Engineer: The target is a VRR-NUC domain-containing protein from Selenomonas.

Target sequence: MTEKQVERKFVKAVKEAGGLAMKFVSPGRIGVPDRIVLMPDGRIAFAEIKRPGGKLRRAQEAAHREIRTMGFPVCVIRSDTDIRTFCEFFFDA

Starting minibinder: MSEEEKKKVDKKELEKLKKEIKKLFKKVYEKIAKKEKDEEGEEERKILRKSGKGVAKKIDKKKKADAKEQKKVVKTMKGLLMILKELLKQ

Backbone model:
């Protein structure tokens, strides 16, 4: 499964659960997560999309840490299991 | 600074942040509305609007929280403000 296939599945699953996974691009910052997830209850999370076995670059690790310090979850999504776990945690509560 | 004074300052800051965040959610909404006018774009706008209302409700609820919790929420909402500004740049 390619990174693009993981991303398409994630975006679809989030939409079916009632959320919105928007592309997130920050020209002045490197390593930012690929997607911001907006939820109807006002919770916001970020998702880094990776192919199975994909590794985070050091710049991504630093950016994720900064975002978590602001108070937002950052999840790395590599598989169908990760997608299901994400949606269960954020949408089944 | 006393706990009561800190709480008043954080409550005032939360109201300011709520106002600014609502404004930016509206701008993101308008950006999406210009980009996609079809049924899928309309669905995205509905979710975005609900998300913005949800954030505003959370801020209102936290105005009654203790000073420690309010300080955490102020920090998170300042982070959200930066994030929304980044979304508008793309």
């Amino acid at each position: 499964m390619t990174e693009k296939q993981v991303e398409r599945k994630f975006v679809k699953a989030v939409k079916e659960a009632g959320g919105l996974a928007m592309k997130f691009v920050s020209p002045g910052r490197i390593g930012v997560p690929d997607r911001i997830v907006l939820m109807p209850d006002g919770r916001i999370a970020f998702a880094e999309i990776k192919r199975p076995g994909g590794k985070l670059r050091r710049a991504q690790e630093a950016a994720h840490r900064e975002i978590r310090t602001m108070g937002f979850p950052v999840c790395v999504i590599r598989s169908d299991t990760d997608i299901r776990t994400f949606c269960e945690f954020f949408f089944d509560a | 600074m006393s706990e009561e004074e800190k709480k008043k300052v954080d409550k005032k800051e939360l109201e300011k942040l709520k106002k600014e965040i609502k404004k930016l959610f509206k701008k993101v909404y308008e950006k999406i509305a210009k980009k996609e006018k079809d049924e899928e774009g309309e669905e995205e706008r509905k979710i975005l609007r609900k998300s913005g209302k949800g954030v505003a409700k959370k801020i209102d609820k936290k105005k009654k929280a203790d000073a420690k919790e309010q300080k955490k929420v102020v920090k998170t909402m300042k982070g959200l403000l930066m994030i929304l500004k980044e979304l508008l740049k793309q």

Analyst: All the structures and binding effects discussed here come from computation, not measurement.

Engineer: What does Gly54→Trp do in the binder's second helix?

Analyst: It is predicted to destabilize the complex severely. Gly54 just grazes the target's Pro40, Asp41 and Gly42, and with tryptophan no reliable binding arrangement emerges. There is probably too little room for a large ring where the helix passes this turn.

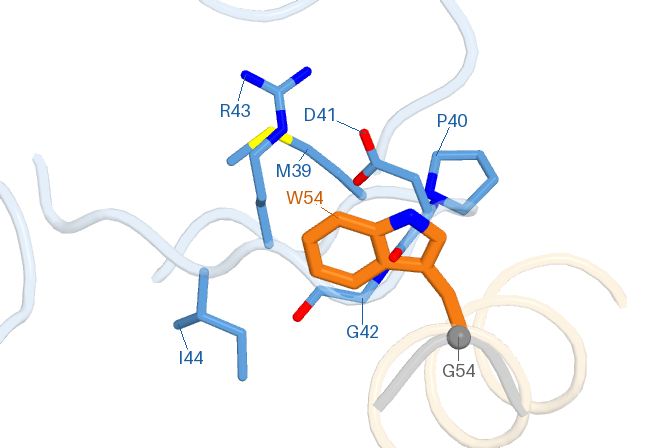
Gly54→Trp overlaid on the parent's pose, with the old residue gray, the new one orange and target residues, including Pro40, Asp41 and Gly42, blue. Dashes in these pictures mark polar contacts in a single prediction; the text counts only contacts that most of the models share.

Engineer: How about Leu48→Gln + Ser51→Asp + Leu80→Met + Glu86→Asp?

Analyst: The predicted effect is strongly negative, and the binder cannot be placed with confidence. In the parent, Ser51 hydrogen-bonds to the backbone of target Met39, Leu80 rests against target Ile44, and Glu86 reaches target Phe24 and Ser26. Disturbing any of these could be responsible.

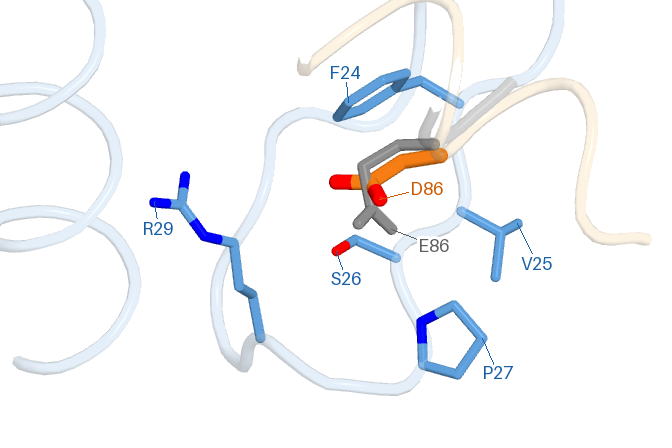
Glu86→Asp overlaid on the parent's pose, near target Phe24, Ser26 and Arg29.

Engineer: And Ser51→Val + Glu86→Met?

Analyst: The modelled interaction gets much weaker. Valine contacts target Leu38 and Met39, and methionine stays against target Phe24, but the hydrogen bonds to Met39 and Ser26 disappear. Binder Leu87 also leaves Phe24. A new salt bridge from binder Glu44 to target Lys15 apparently cannot compensate.

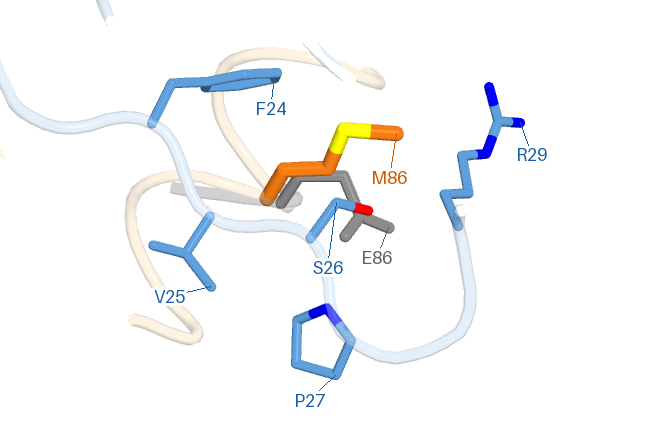
Glu86→Met beside target Phe24 and Ser26.

Engineer: What happens with Glu43→Asp + Ser51→Arg + Gly79→Ser + Gln90→Met?

Analyst: That variant is predicted to be very harmful, and its placement is uncertain. Arginine may be too long for the space Ser51 occupies, and a methionine side chain cannot reproduce Gln90's hydrogen bonds to the target backbone at Lys23 and Val25. Neither effect is isolated here.

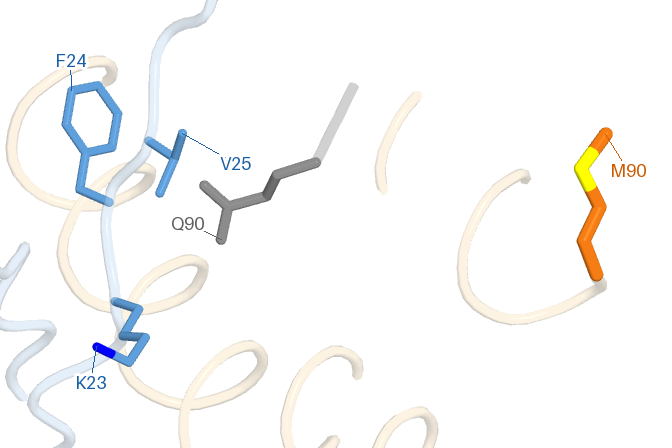
Gln90→Met overlaid on the parent's pose, beside target Lys23, Phe24 and Val25.

Engineer: What about Lys58→Arg, in the second helix?

Analyst: The modelled interaction gets stronger, so this becomes the parent. Lysine touched only target Gly42, whereas arginine also lies against target Arg43. That brings two positive charges close, but the broad, flat guanidinium group may offer enough packing to outweigh the repulsion.

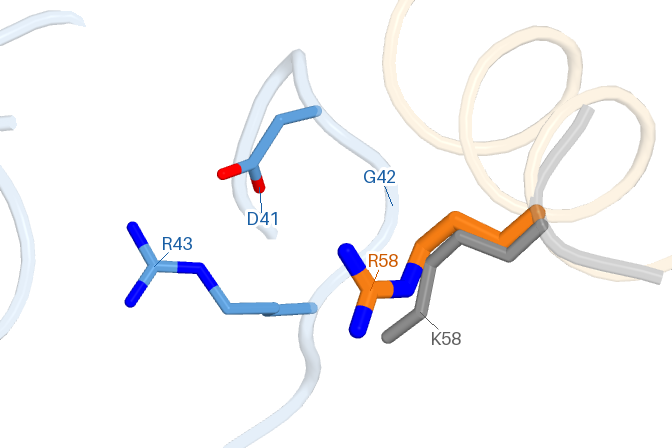
Lys58→Arg with target Asp41, Gly42 and Arg43.

Engineer: How does Gln90→Trp fare at the binder's C-terminus?

Analyst: Its predicted effect is negative. Glutamine hydrogen-bonds to the backbone of target Lys23 and Val25, while tryptophan finds no lasting contact. Exposed backbone offers polar partners, which probably suit an amide better than a bulky ring.

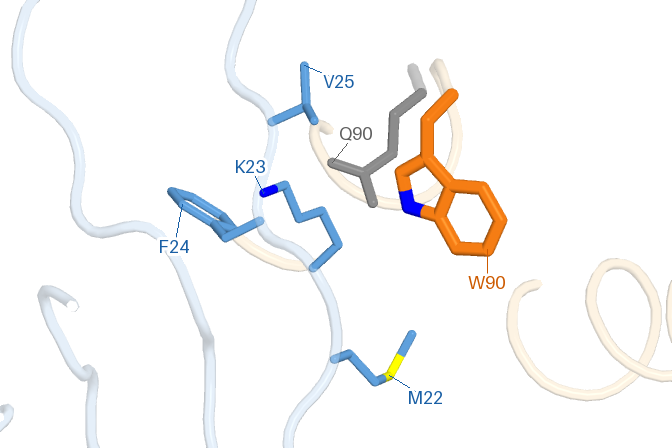
Gln90→Trp near target Lys23, Phe24 and Val25.

Engineer: What comes of Glu40→Asp + Ile47→Ser + Leu48→Phe + Gln90→Asn?

Analyst: They are predicted to destabilize the complex greatly, leaving no dependable pose. Serine would offer less surface than Ile47 to target Gly18, Gly19 and Leu20. Shortening Glu40 and Gln90 could also strain their respective links to target Lys15 and the target backbone.

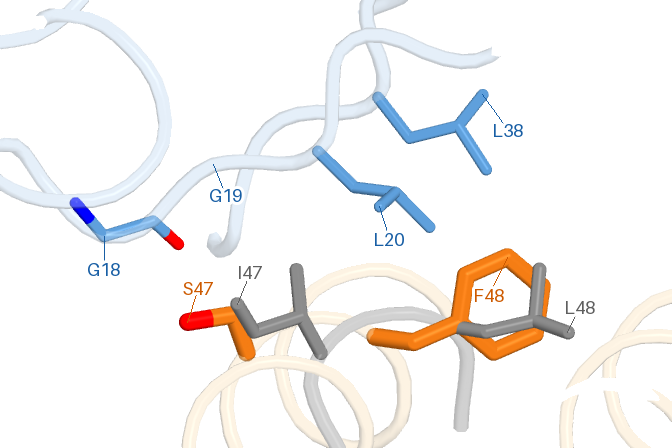
Ile47→Ser + Leu48→Phe with target Gly18, Gly19, Leu20 and Leu38.

Engineer: And Ser51→Thr + Asp66→Ser + Leu81→Ile + Glu86→Ile?

Analyst: This set is predicted to stabilize the complex, and all four substitutions join the parent. Thr51 keeps the hydrogen bond to target Met39 while packing against it and Leu38, as its hydroxyl and methyl allow. Ile86 trades a hydrogen bond for packing at target Ser26 and stays on Phe24. Ser66 and Ile81 have no persistent target contact.

Elsewhere, binder Arg58 gains a hydrogen bond to the backbone of target Asp41, and binder Leu80 and Met82 reach target Phe72 and Met70, respectively. No single substitution can take the credit.

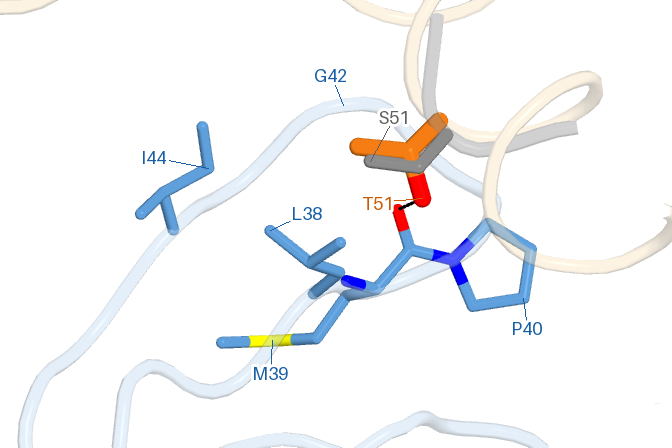
Ser51→Thr beside target Leu38, Met39 and Pro40.

Engineer: What does Arg58→Leu + Leu87→Phe do?

Analyst: It makes the modelled interaction far weaker. Leu58 retains target Gly42 but loses the Asp41 hydrogen bond and the Arg43 contact. In the third helix, Phe87 stays on target Phe24 but exchanges Ile36 for Met22, which binder Ile32 no longer touches. Either substitution could carry the cost.

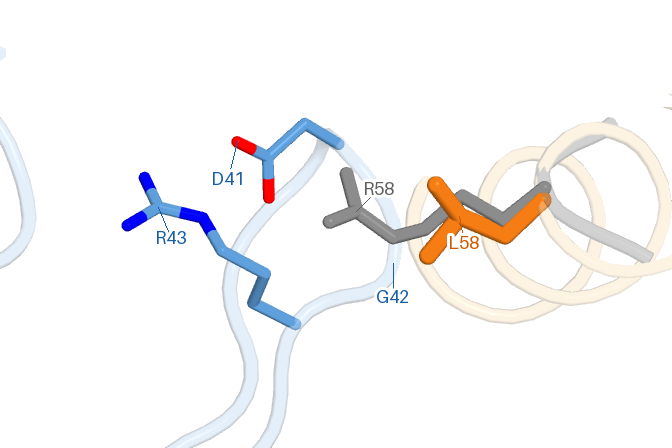
Arg58→Leu with target Asp41, Gly42 and Arg43.

Engineer: How about Ile47→Leu + Thr76→Ile?

Analyst: The pair is predicted to be very harmful. Leu47 actually reaches more of the target, adding Gly18 and Pro40. Ile76, in the third helix, keeps target Phe72 but loses threonine's hydrogen bond to the Met70 backbone, and binder Arg58 loses its bond to target Asp41. Those bonds may matter more than the added packing.

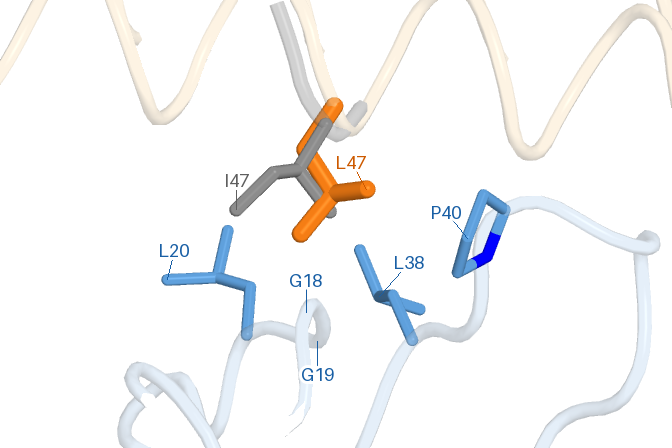
Ile47→Leu near target Gly18, Gly19, Leu20 and Pro40.

Engineer: What about Lys50→Gly + Thr76→Val + Met82→Asp + Gln90→Trp?

Analyst: The predicted effect is large and negative. Gly50 hardly reaches target Pro40, Asp82 leaves target Met70, and Val76 lacks the hydroxyl for bonding to that methionine's backbone. Trp90 does settle against target Val25 and Pro27 this time, but without glutamine's hydrogen bonds.

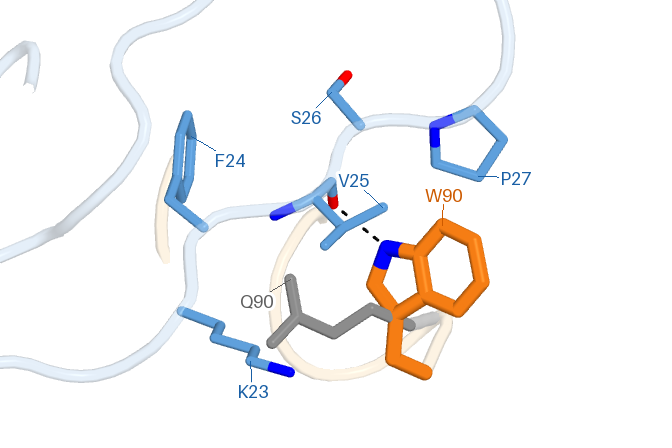
Gln90→Trp beside target Lys23, Val25 and Pro27.

Engineer: And Met82→Lys alone, in the third helix?

Analyst: It is predicted to be harmless, with no real gain, so the parent keeps methionine. Lysine gives up the contact with target Met70, suggesting that this packing contributes little.

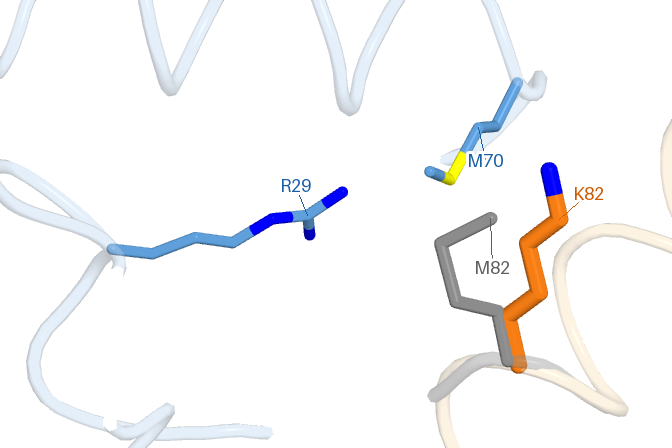
Met82→Lys with target Arg29 and Met70.

Engineer: How does Glu43→Val + Glu44→Ser + Gly54→Ser + Leu87→Tyr fare?

Analyst: The modelled interaction gets much weaker. New contacts do form: Val43 and Ser44 engage target Lys15, and Ser54 hydrogen-bonds to the backbone of target Pro40. But Tyr87 moves from target Ile36 to Met22, as phenylalanine did, and binder Ile32, Arg58 and Leu80 lose target Met22, Arg43 and Phe72, respectively. Added bulk at 54 or 87 may shift how the helices sit.

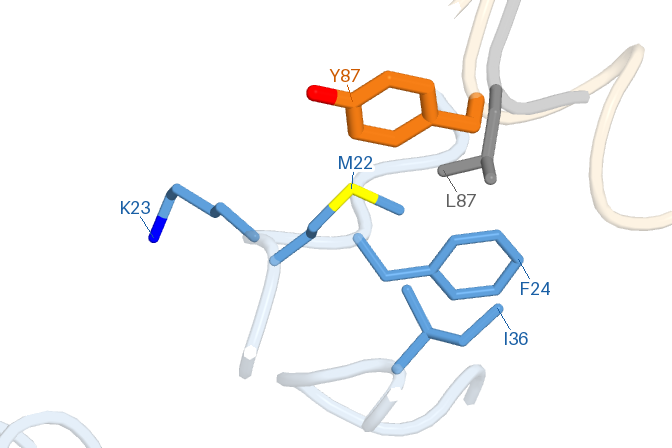
Leu87→Tyr among target Met22, Phe24 and Ile36.

Engineer: What happens with Glu44→Leu + Gly54→Asp + Lys75→Thr + Leu80→Met?

Analyst: They are predicted to destabilize the complex badly, and no trustworthy arrangement remains. Asp54 would put a negative charge in a tight spot near target Asp41. The parent's contacts from Lys75 to target Thr69, and from Leu80 to target Ile44 and Phe72, could also suffer.

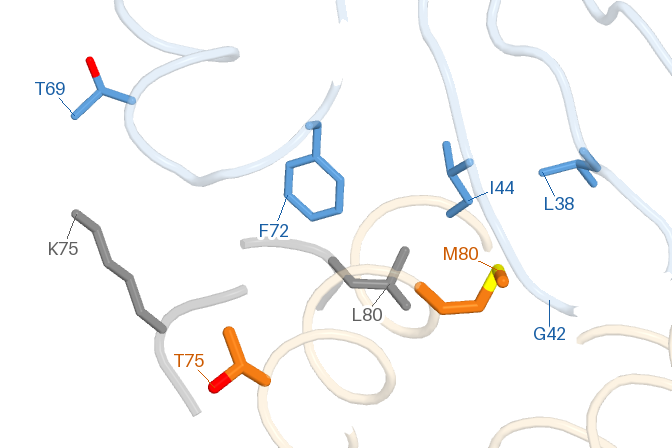
Leu80→Met + Lys75→Thr with target Ile44, Thr69 and Phe72.

Engineer: What about Glu30→Asp + Glu44→Lys, in the first and second helices?

Analyst: The predicted effect is positive, and both are carried forward. Asp30 makes no sustained target contact, Lys44 lies against target Leu20 as glutamate did, and binder Ile32 loses target Met22. These contacts do not explain the gain.

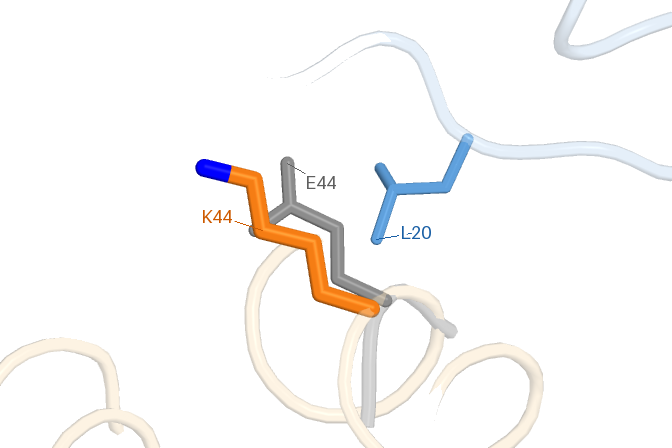
Glu44→Lys beside target Leu20.

Engineer: And Ile47→Ser + Val55→Ala + Lys75→Gln + Thr76→Ile?

Analyst: This variant is predicted to be highly harmful, with its position on the target unresolved. The smaller residues at 47 and 55 would probably thin the packing against target Leu20 and Gly42, while Ile76 removes the hydroxyl that suits the backbone of target Met70.

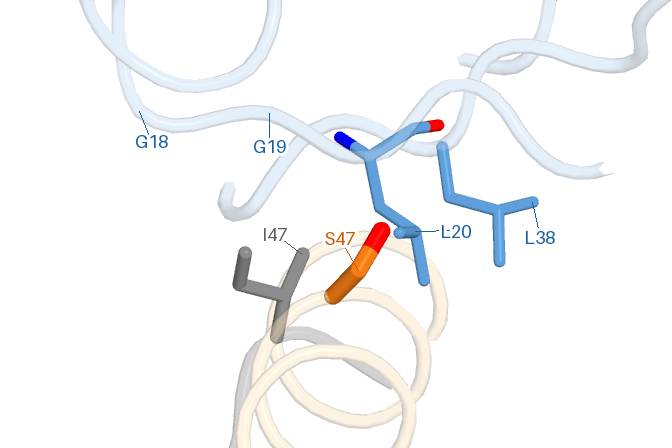
Ile47→Ser overlaid on the parent's pose, near target Gly19 and Leu20.

Engineer: What does Thr51→Ile + Lys75→Asn + Ile86→Leu + Gln90→Ser do?

Analyst: Its predicted effect is strongly negative, and no convincing pose appears. Isoleucine cannot supply Thr51's side-chain hydrogen bond to target Met39, and Ser90 may be too short to bridge target Lys23 and Val25. The other two substitutions could contribute as well.

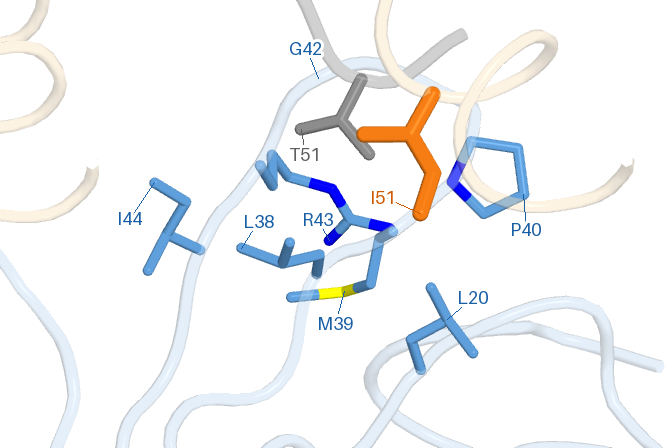
Thr51→Ile near target Leu38, Met39 and Pro40.

Engineer: How about Ile47→Tyr + Val55→Gln + Arg58→Asp + Ile83→Phe?

Analyst: The modelled interaction gets far weaker, and its geometry is uncertain. In this parent, Arg58 forms a salt bridge with target Asp41, which aspartate would be expected to repel. The larger residues may also crowd existing contacts, such as Ile83's fit against target Phe46 and Phe72.

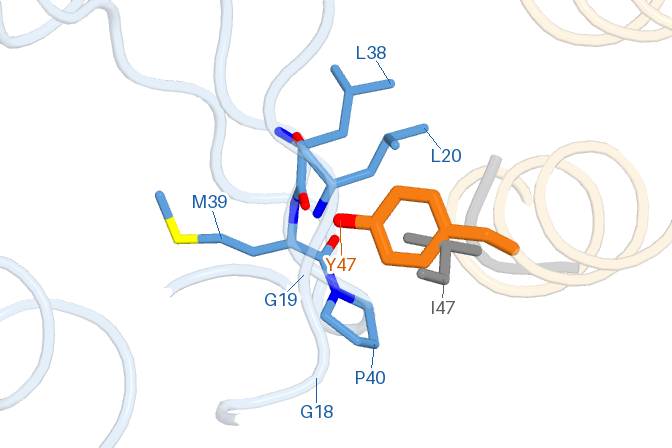
Ile47→Tyr overlaid on the parent's pose, near target Gly19, Leu20 and Pro40.

Engineer: And Phe25→Met + Leu87→His?

Analyst: Together they are predicted to destabilize the complex greatly. Phe25, in the binder's first helix, only brushed target Ile44, and methionine loses even that. His87 merely skims the patch where leucine packed against target Phe24 and Ile36. Binder Ile83 picks up Phe24, but Gln90 loses both hydrogen bonds to the target, so Leu87 may help hold the C-terminus in place.

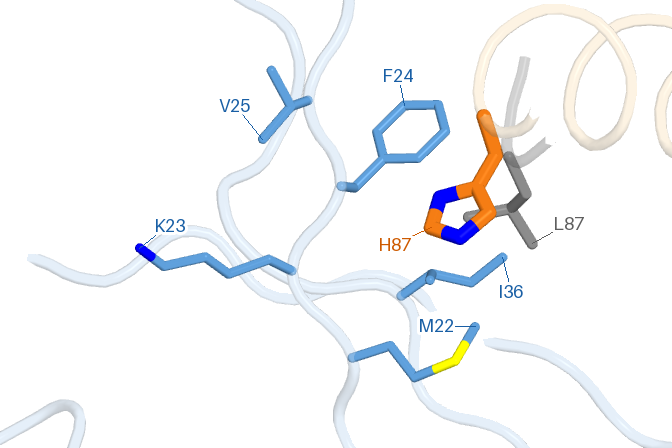
Leu87→His among target Met22, Phe24, Val25 and Ile36.

Engineer: Which design comes out best overall?

Analyst: The one carrying Glu30→Asp + Glu44→Lys + Ser51→Thr + Lys58→Arg + Asp66→Ser + Leu81→Ile + Glu86→Ile. Its modelled interaction is much stronger than the starting design's, and its interface is predicted with confidence.

Final sequence: MSEEEKKKVDKKELEKLKKEIKKLFKKVYDKIAKKEKDEEGEEKRKILRKTGKGVAKRIDKKKKASAKEQKKVVKTMKGLIMILKILLKQ

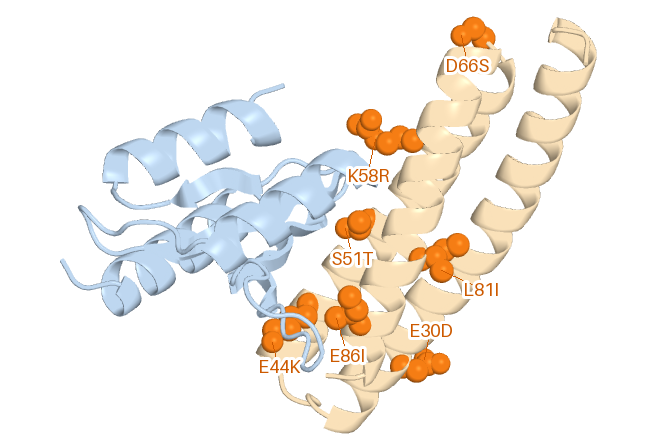
The whole final complex, with the target pale blue, the binder pale orange and side chains that differ from the start as orange spheres.

Engineer: What does this target want from a binder?

Analyst: The predictions favor two helices that combine aliphatic packing with hydrogen bonds to the target's backbone. Binder Thr51 bonds to target Met39, Arg58 to Asp41, Thr76 to Met70, and Gln90 to Lys23 and Val25. Around them, binder Ile47 and Val55 cover target Leu20 and Gly42, Leu80 and Ile83 meet the target's Ile44, Phe46 and Phe72 patch, and Ile86 and Leu87 share target Phe24.

They also favor keeping glycine at binder position 54, while position 82 tolerates lysine. They argue against losing the hydroxyls at 51 and 76, replacing Arg58 or Gln90, or putting a ring at 87. Only positions 54, 58, 82 and 90 are tested alone, so the other preferences are inferences from combined substitutions.